# Side-chain choices in a minibinder against KdsC

The starting design was a 66-residue minibinder that laid three strands and two helices against its target, the 3-deoxy-D-manno-octulosonate 8-phosphate phosphatase KdsC from Myxococcota. All structures and binding effects described here were computed, not measured.

Target sequence: MPSSQAKSEDQRARLASIELLTFDIDGTLTDATTWWAGEPVGWVQRYSVRDGEALLRIARAGLTVVPLSRNKTASARRRVEHLGCATDWLGVTDKIAALEQICARHGGVRPEHVLHVGDGLDDAPVFERVGLGVAVADAHPGALSAAHLVLQAVGGARAIEELELRLRSADNPRLLDRQASARGPA

Starting binder sequence: MEEIIYIFASFIKDNNGKYYLVFEAYKEVNGKDTLIKYKSIEITFEEQLKINPEDKEEKAKKELSK

Folding the sequences together gives this model.
Amino acid sequence: MPSSQAKSEDQRARLASIELLTFDIDGTLTDATTWWAGEPVGWVQRYSVRDGEALLRIARAGLTVVPLSRNKTASARRRVEHLGCATDWLGVTDKIAALEQICARHGGVRPEHVLHVGDGLDDAPVFERVGLGVAVADAHPGALSAAHLVLQAVGGARAIEELELRLRSADNPRLLDRQASARGPA
Amino acid sequence: MEEIIYIFASFIKDNNGKYYLVFEAYKEVNGKDTLIKYKSIEITFEEQLKINPEDKEEKAKKELSK
């Protein structure tokens, strides 16, 4: 019978091999809620400051982070810009085609070295293409079924912060020094 | 009292399509996060859907204390 430690080591190896992180917005960076804030603001969402800080730490350590989302609202674009992330793959309709573009633009990184974190049914095909498909705890059953790893945290609450910790505890080479990642780029 | 810096409660799907509820506890040793406790429980996907996401942390604490 394989040891329970062997399963942990397999997931740790996948986390350690990650060179690029893609993430959904609705239901992953948010709690999947939206409300109308009137004109001219439009539809808005709520974001966790802790996840924003986690994304900044991950990026500063040298692990590329890229939003990959069907969300095309001005509110989401503003949040992504505030975090210093690319906006090129917001409002996408084909996440697989977008994933291929992301990989090509980022040095031809192989999908096996991509981690995608998501919550929706449209994330499930992405999970099957990447080295590690990660679902938040309250993801759609289709996403839960397809994911290689399901987080403890729900969307919008600390899912990205949890993921940062998992990457560090797996000794991902980009995230080995906690103090270095707290410093901004020179 | 043990100096555990964090615990994880997660679901993992292995290469054979089997599902597990996995609990991990980490401690900092010489500046490195080190796994010090691990438990896994094989579950069905249907059982996974029944576990309330909000209850996973409390379940992890209970299972890792056994």

The binder's first strand ran along a target loop, with backbone hydrogen bonds from F11 to target V150 and from K13 to target H148. Binder Y6, F8 and Y26 rested on the target helix bearing L165 and S169, while binder I12, Y20 and Y38 met the target's N-terminal region. Each candidate was made from, and compared with, the best design so far, called the working design.

## N15K

N15K was predicted to make a far better binder. In a binder loop, N15 had formed a hydrogen bond to target R14, whereas lysine only grazed target D10 and R14. Binder Y26 gained contact with target L165, and binder Y38 lost contact with target Q5 and hydrogen bonds to target S4 and S8. These shifts did not readily explain so large a gain. N15K was carried forward.

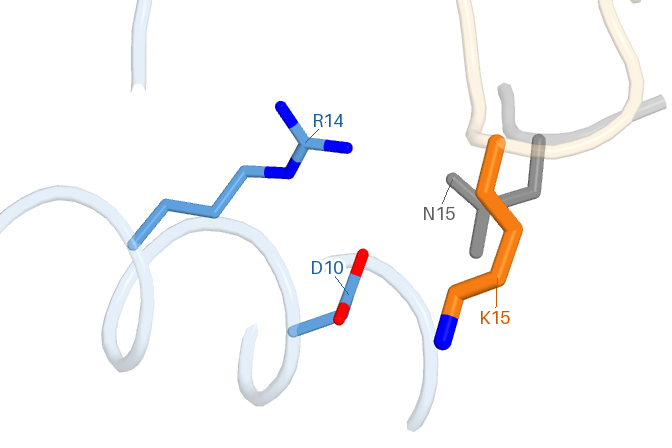
N15K near target D10 and R14, with the old side chain gray, the new one orange and target residues blue. Only one of the repeated predictions is pictured each time, with dashes for its possible hydrogen bonds; some don't hold up in repeat predictions, and the text doesn't count them.

## F11L/Y26L

With F11L/Y26L, predicted binding dropped sharply. F11 on the first strand had covered target V150, and Y26 on the second had lain against target L165 and S169. The candidate could not be placed reliably. Removing two aromatic rings may have cost too much surface, but neither mutation could be blamed separately.

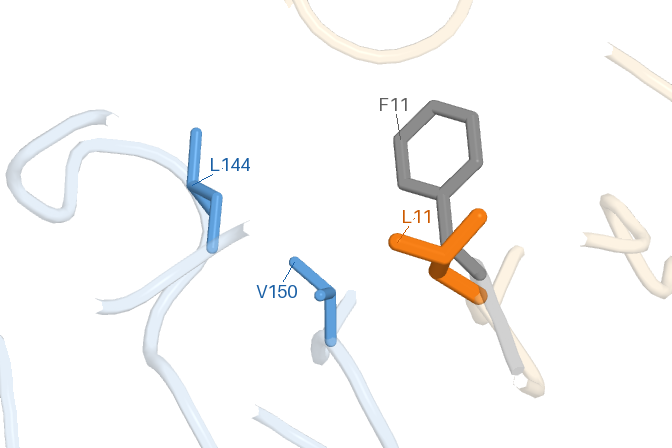
F11L overlaid on the earlier design's placement, with target L144 and V150.

## G31Q

The prediction for G31Q was impaired binding. The backbone of this binder loop residue had formed a hydrogen bond to target R178, while glutamine merely brushed target Q179. Binder D33 also lost contact with target L165. Glycine's flexibility may have allowed a turn that glutamine could not easily adopt.

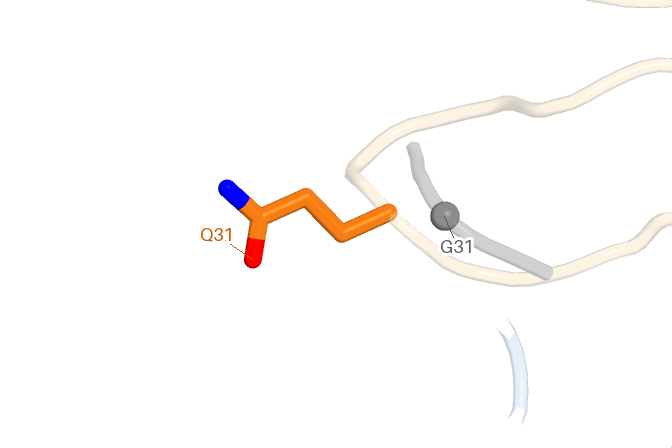
G31Q, with no target residue near enough to be drawn.

## K13L

With K13L, modelled binding deteriorated greatly against the working design. Besides its backbone pairing with target H148, K13 had donated a hydrogen bond to the backbone of target S145. Leucine's side chain has no donor, which may explain why no dependable binding arrangement emerged.

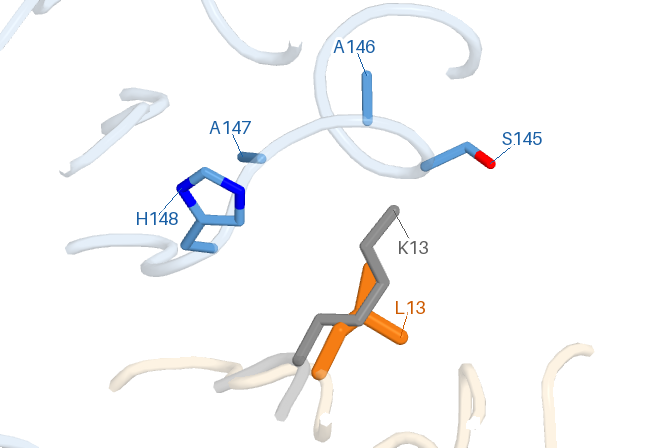
K13L overlaid on the earlier design's placement, with target S145, A146, A147 and H148.

## Y26L

The predicted interaction suffered with Y26L alone. Leucine still touched target L165 and S169, as tyrosine had, so the partners were unchanged. The smaller side chain perhaps covered this helix surface less fully than the ring.

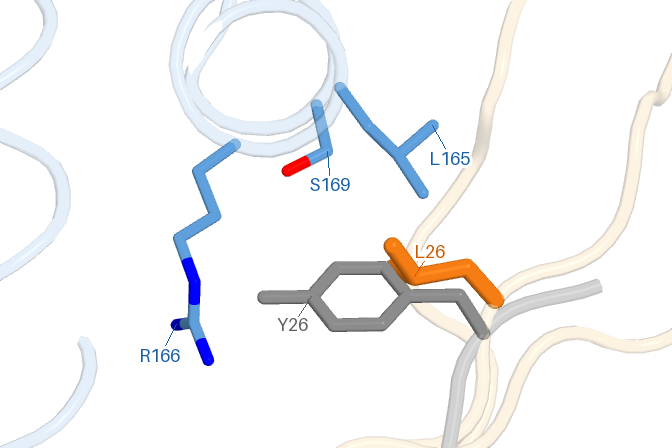
Y26L beside target L165, R166 and S169.

## Y20R

Y20R amounted to a large downgrade in predicted binding. On the second strand, Y20 had leaned against target K7, and with arginine the binder's position became uncertain. An aromatic ring can accommodate lysine's hydrocarbon stem, whereas a second positive charge probably repelled it.

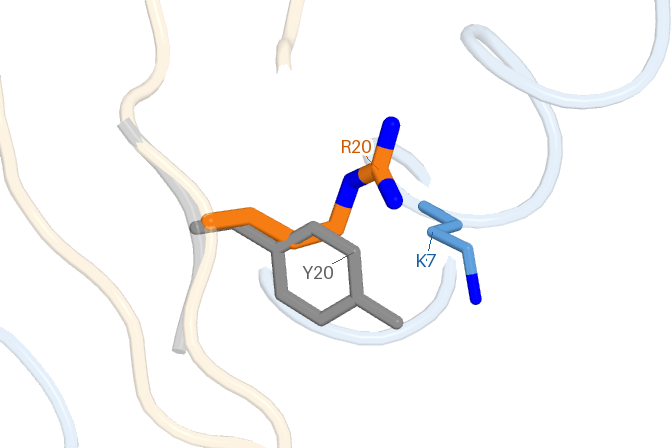
Y20R beside target K7.

## Y26H

Y26H was predicted to make a far worse binder. Histidine formed a hydrogen bond to target S169 but gave up tyrosine's packing against target L165 and S169. Binder F8 exchanged target Q152 for R166, and binder D33 exchanged target L165 for S169. The order of tyrosine, then leucine, then histidine suggested that broad nonpolar coverage mattered more here than a hydrogen bond.

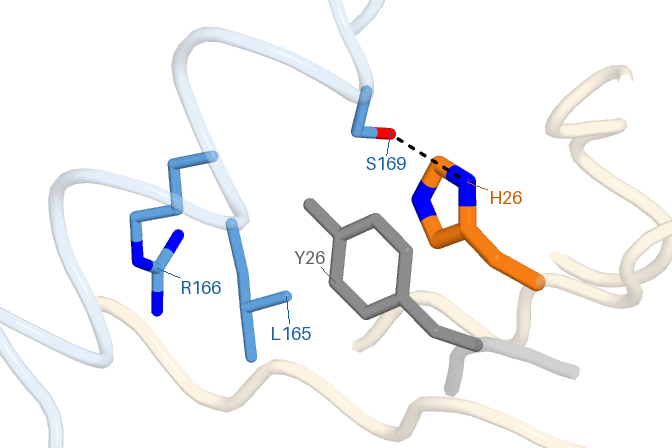
Y26H beside target L165, R166 and S169.

## Y38L

Computed binding fell steeply with Y38L. On the third strand, Y38 had spread across target S4, K7 and S8, and the leucine candidate had no trustworthy placement. A shorter, purely nonpolar side chain was plausibly a poor match for this polar patch.

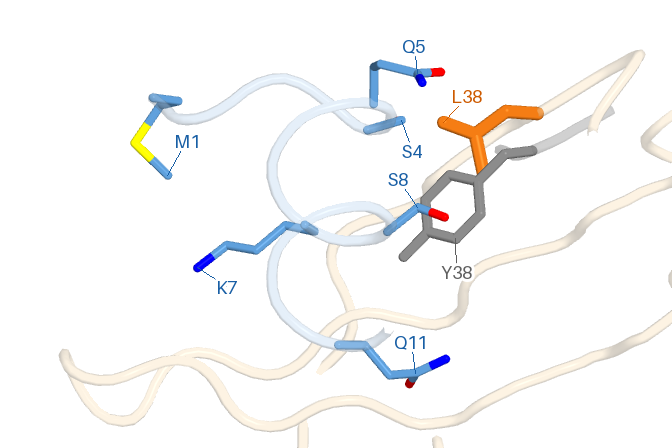
Y38L among target M1, S4, Q5, K7, S8 and Q11.

## K32W/K56N

For K32W/K56N, the prediction was severely impaired binding. K32 on the third strand had formed a salt bridge with target D171, although it lay near the like charge of target R12. K56 in the second helix had bonded to the backbone of target L151. The new complex was too uncertain to interpret, and either the lost charge at 32 or the shorter reach at 56 could have contributed.

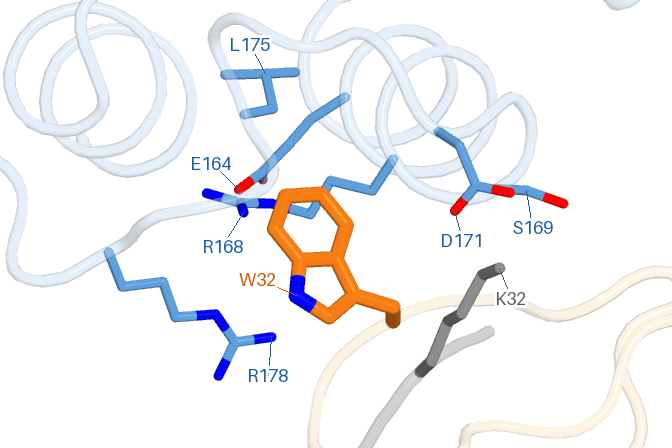
K32W overlaid on the earlier design's placement, with target residues including R168, S169 and D171.

## D33V

With D33V, modelled binding improved greatly over the working design. On the third strand, D33 had touched target L165 and made a backbone hydrogen bond to target S169. Valine instead nestled against target L165, R168 and S169. Target R168 also gained a salt bridge with binder E28 and a hydrogen bond with the backbone of binder G31. Binder I12 lost contact with target Q11, and binder K32 lost its bridge to target D171.

Valine favors strands and probably suited the nonpolar surface around target L165 better than a carboxylate did. D33V joined N15K in the working design.

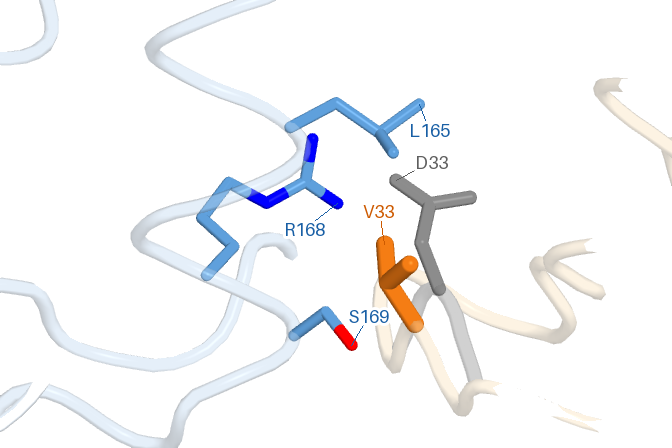
D33V beside target L165, R168 and S169.

## S40K

The predicted interaction was essentially unaffected by S40K. This third-strand serine had made backbone and side-chain hydrogen bonds to target S4, while lysine found no lasting partner. Those bonds near the target's terminus apparently contributed little. The working design kept serine.

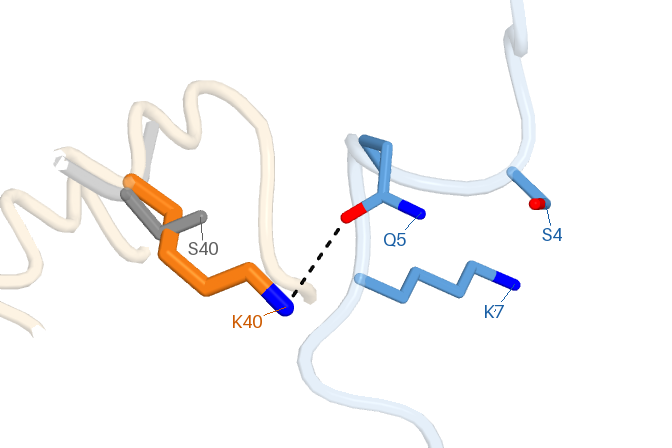
S40K near target S4, Q5 and K7.

## K13E

K13E was a major downgrade to expected binding. Lysine had bonded to the backbones of target S145 and A146 while its own backbone paired with target H148. The glutamate candidate could not be positioned with confidence. Like leucine, glutamate offers no side-chain donor, which supported the idea that these target carbonyls need one.

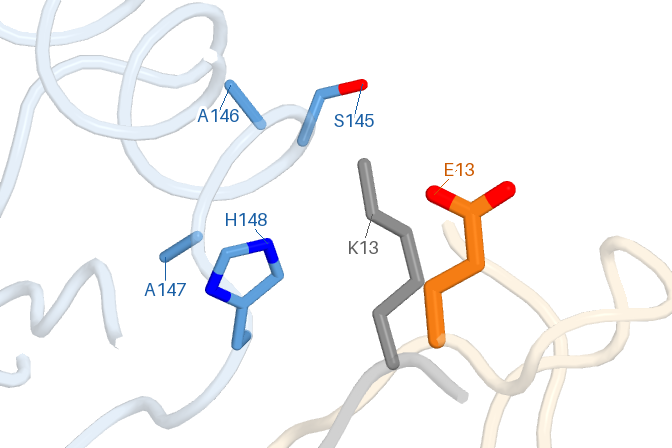
K13E overlaid on the earlier design's placement, with target S145, A146, A147 and H148.

## F11E

F11E was predicted to give a much poorer binder. Glutamate kept both the backbone pairing and the side-chain contact with target V150. Elsewhere, binder K13, Y19 and G31 lost hydrogen bonds to target A146, S145 and R168, respectively, while binder S10, I12 and L49 gained contacts with target R166, Q11 and P141. Holding a charge against a nonpolar valine was a likely cost.

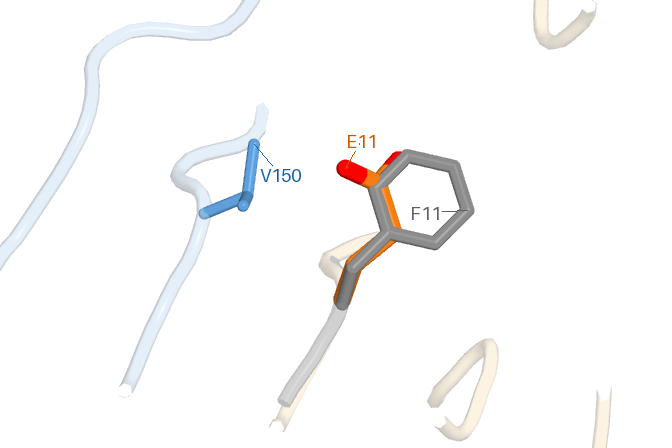
F11E beside target V150.

## F11L

Computed binding stayed about level with F11L alone. Leucine preserved the backbone bond and the packing with target V150, so an aromatic ring seemed unnecessary here. The mutation was not carried forward.

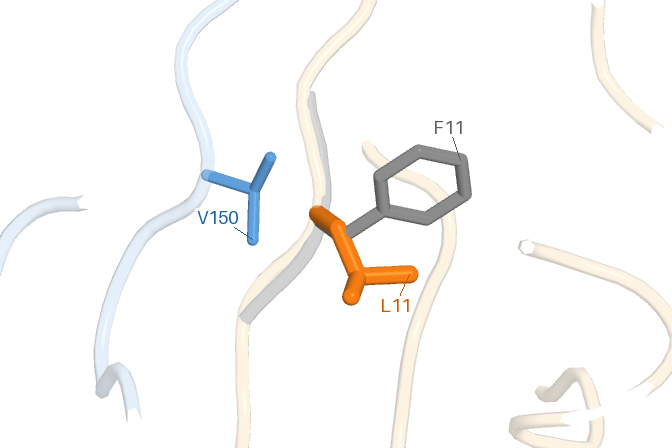
F11L beside target V150.

## F11T/Y38E

The prediction for F11T/Y38E was improved binding. Threonine retained both interactions with target V150. Where Y38 had lain over target S4, K7 and S8, glutamate touched target A6 and S8 and formed hydrogen bonds to the backbones of target K7 and S8 and to the latter's side chain. Binder I12 gained contact with target S8 and Q11, and binder L49 with target P141. Binder Y19 and S40 lost hydrogen bonds to target S145 and S4, respectively.

A carboxylate suits the exposed backbone amides at the start of a helix, which may explain the contrast with Y38L, although this candidate could not apportion credit. Both mutations entered the working design.

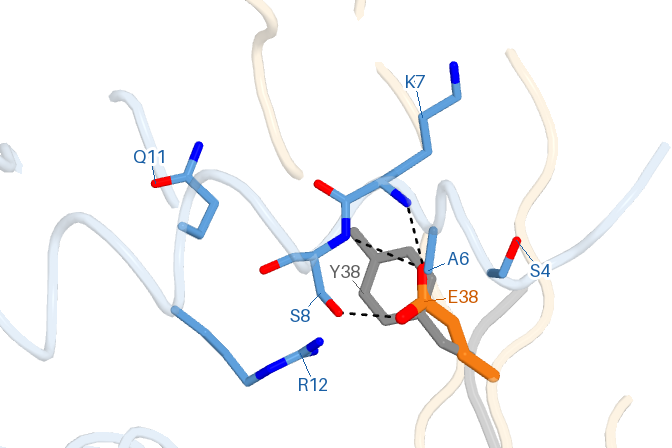
Y38E among target S4, A6, K7, S8, Q11 and R12.

## T11L

With T11L, modelled binding deteriorated against the working design. Leucine made the same interactions with target V150, and binder F45 gained contact with target P141, so the contacts did not explain the decline. Threonine's preference for strands may have steadied the backbone pairing. With E38 held constant, the comparison suggested that threonine itself contributed, and it was retained.

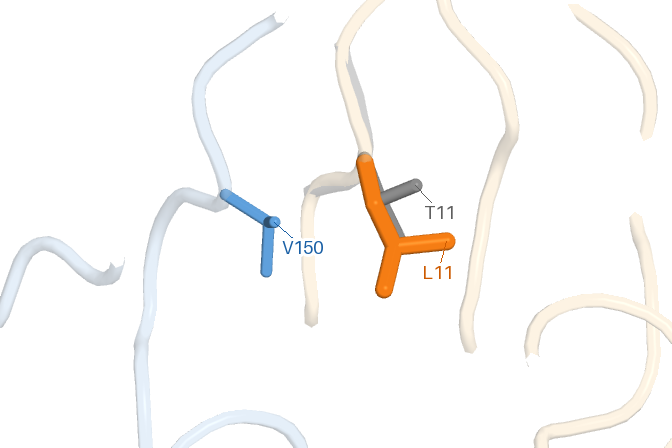
T11L beside target V150.

## The final design

The best design overall carried F11T/N15K/D33V/Y38E. It had a confidently modelled interface and was predicted to bind far better than the start.

Final binder sequence: MEEIIYIFASTIKDKNGKYYLVFEAYKEVNGKVTLIKEKSIEITFEEQLKINPEDKEEKAKKELSK

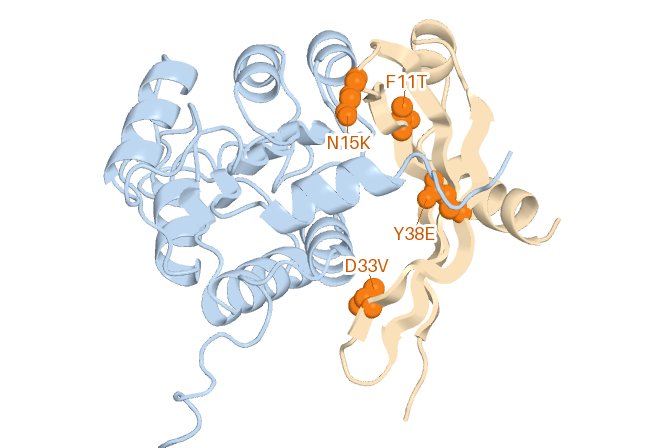
The final complex, with the target pale blue, the binder pale orange and the side chains changed by F11T/N15K/D33V/Y38E as orange spheres.

## What this target wants from a binder

Along the target loop at H148 and V150, the predictions favored a paired binder strand with an uncharged residue at 11, preferably threonine, and lysine at 13 to reach the backbone of target S145. Against the target helix around L165 and S169, they favored a broad tyrosine ring at binder position 26 and a compact, nonpolar valine at 33. Near target K7 and S8, they favored tyrosine at binder position 20 and a hydrogen-bond acceptor at 38, with glutamate tested only alongside changes at 11. In the binder's loops, lysine at 15 and glycine at 31 were preferred.

The predictions disfavored glutamate at binder position 11, loss of the donor at 13, arginine at 20, smaller side chains at 26, leucine at 38, and the joint replacement of lysines 32 and 56.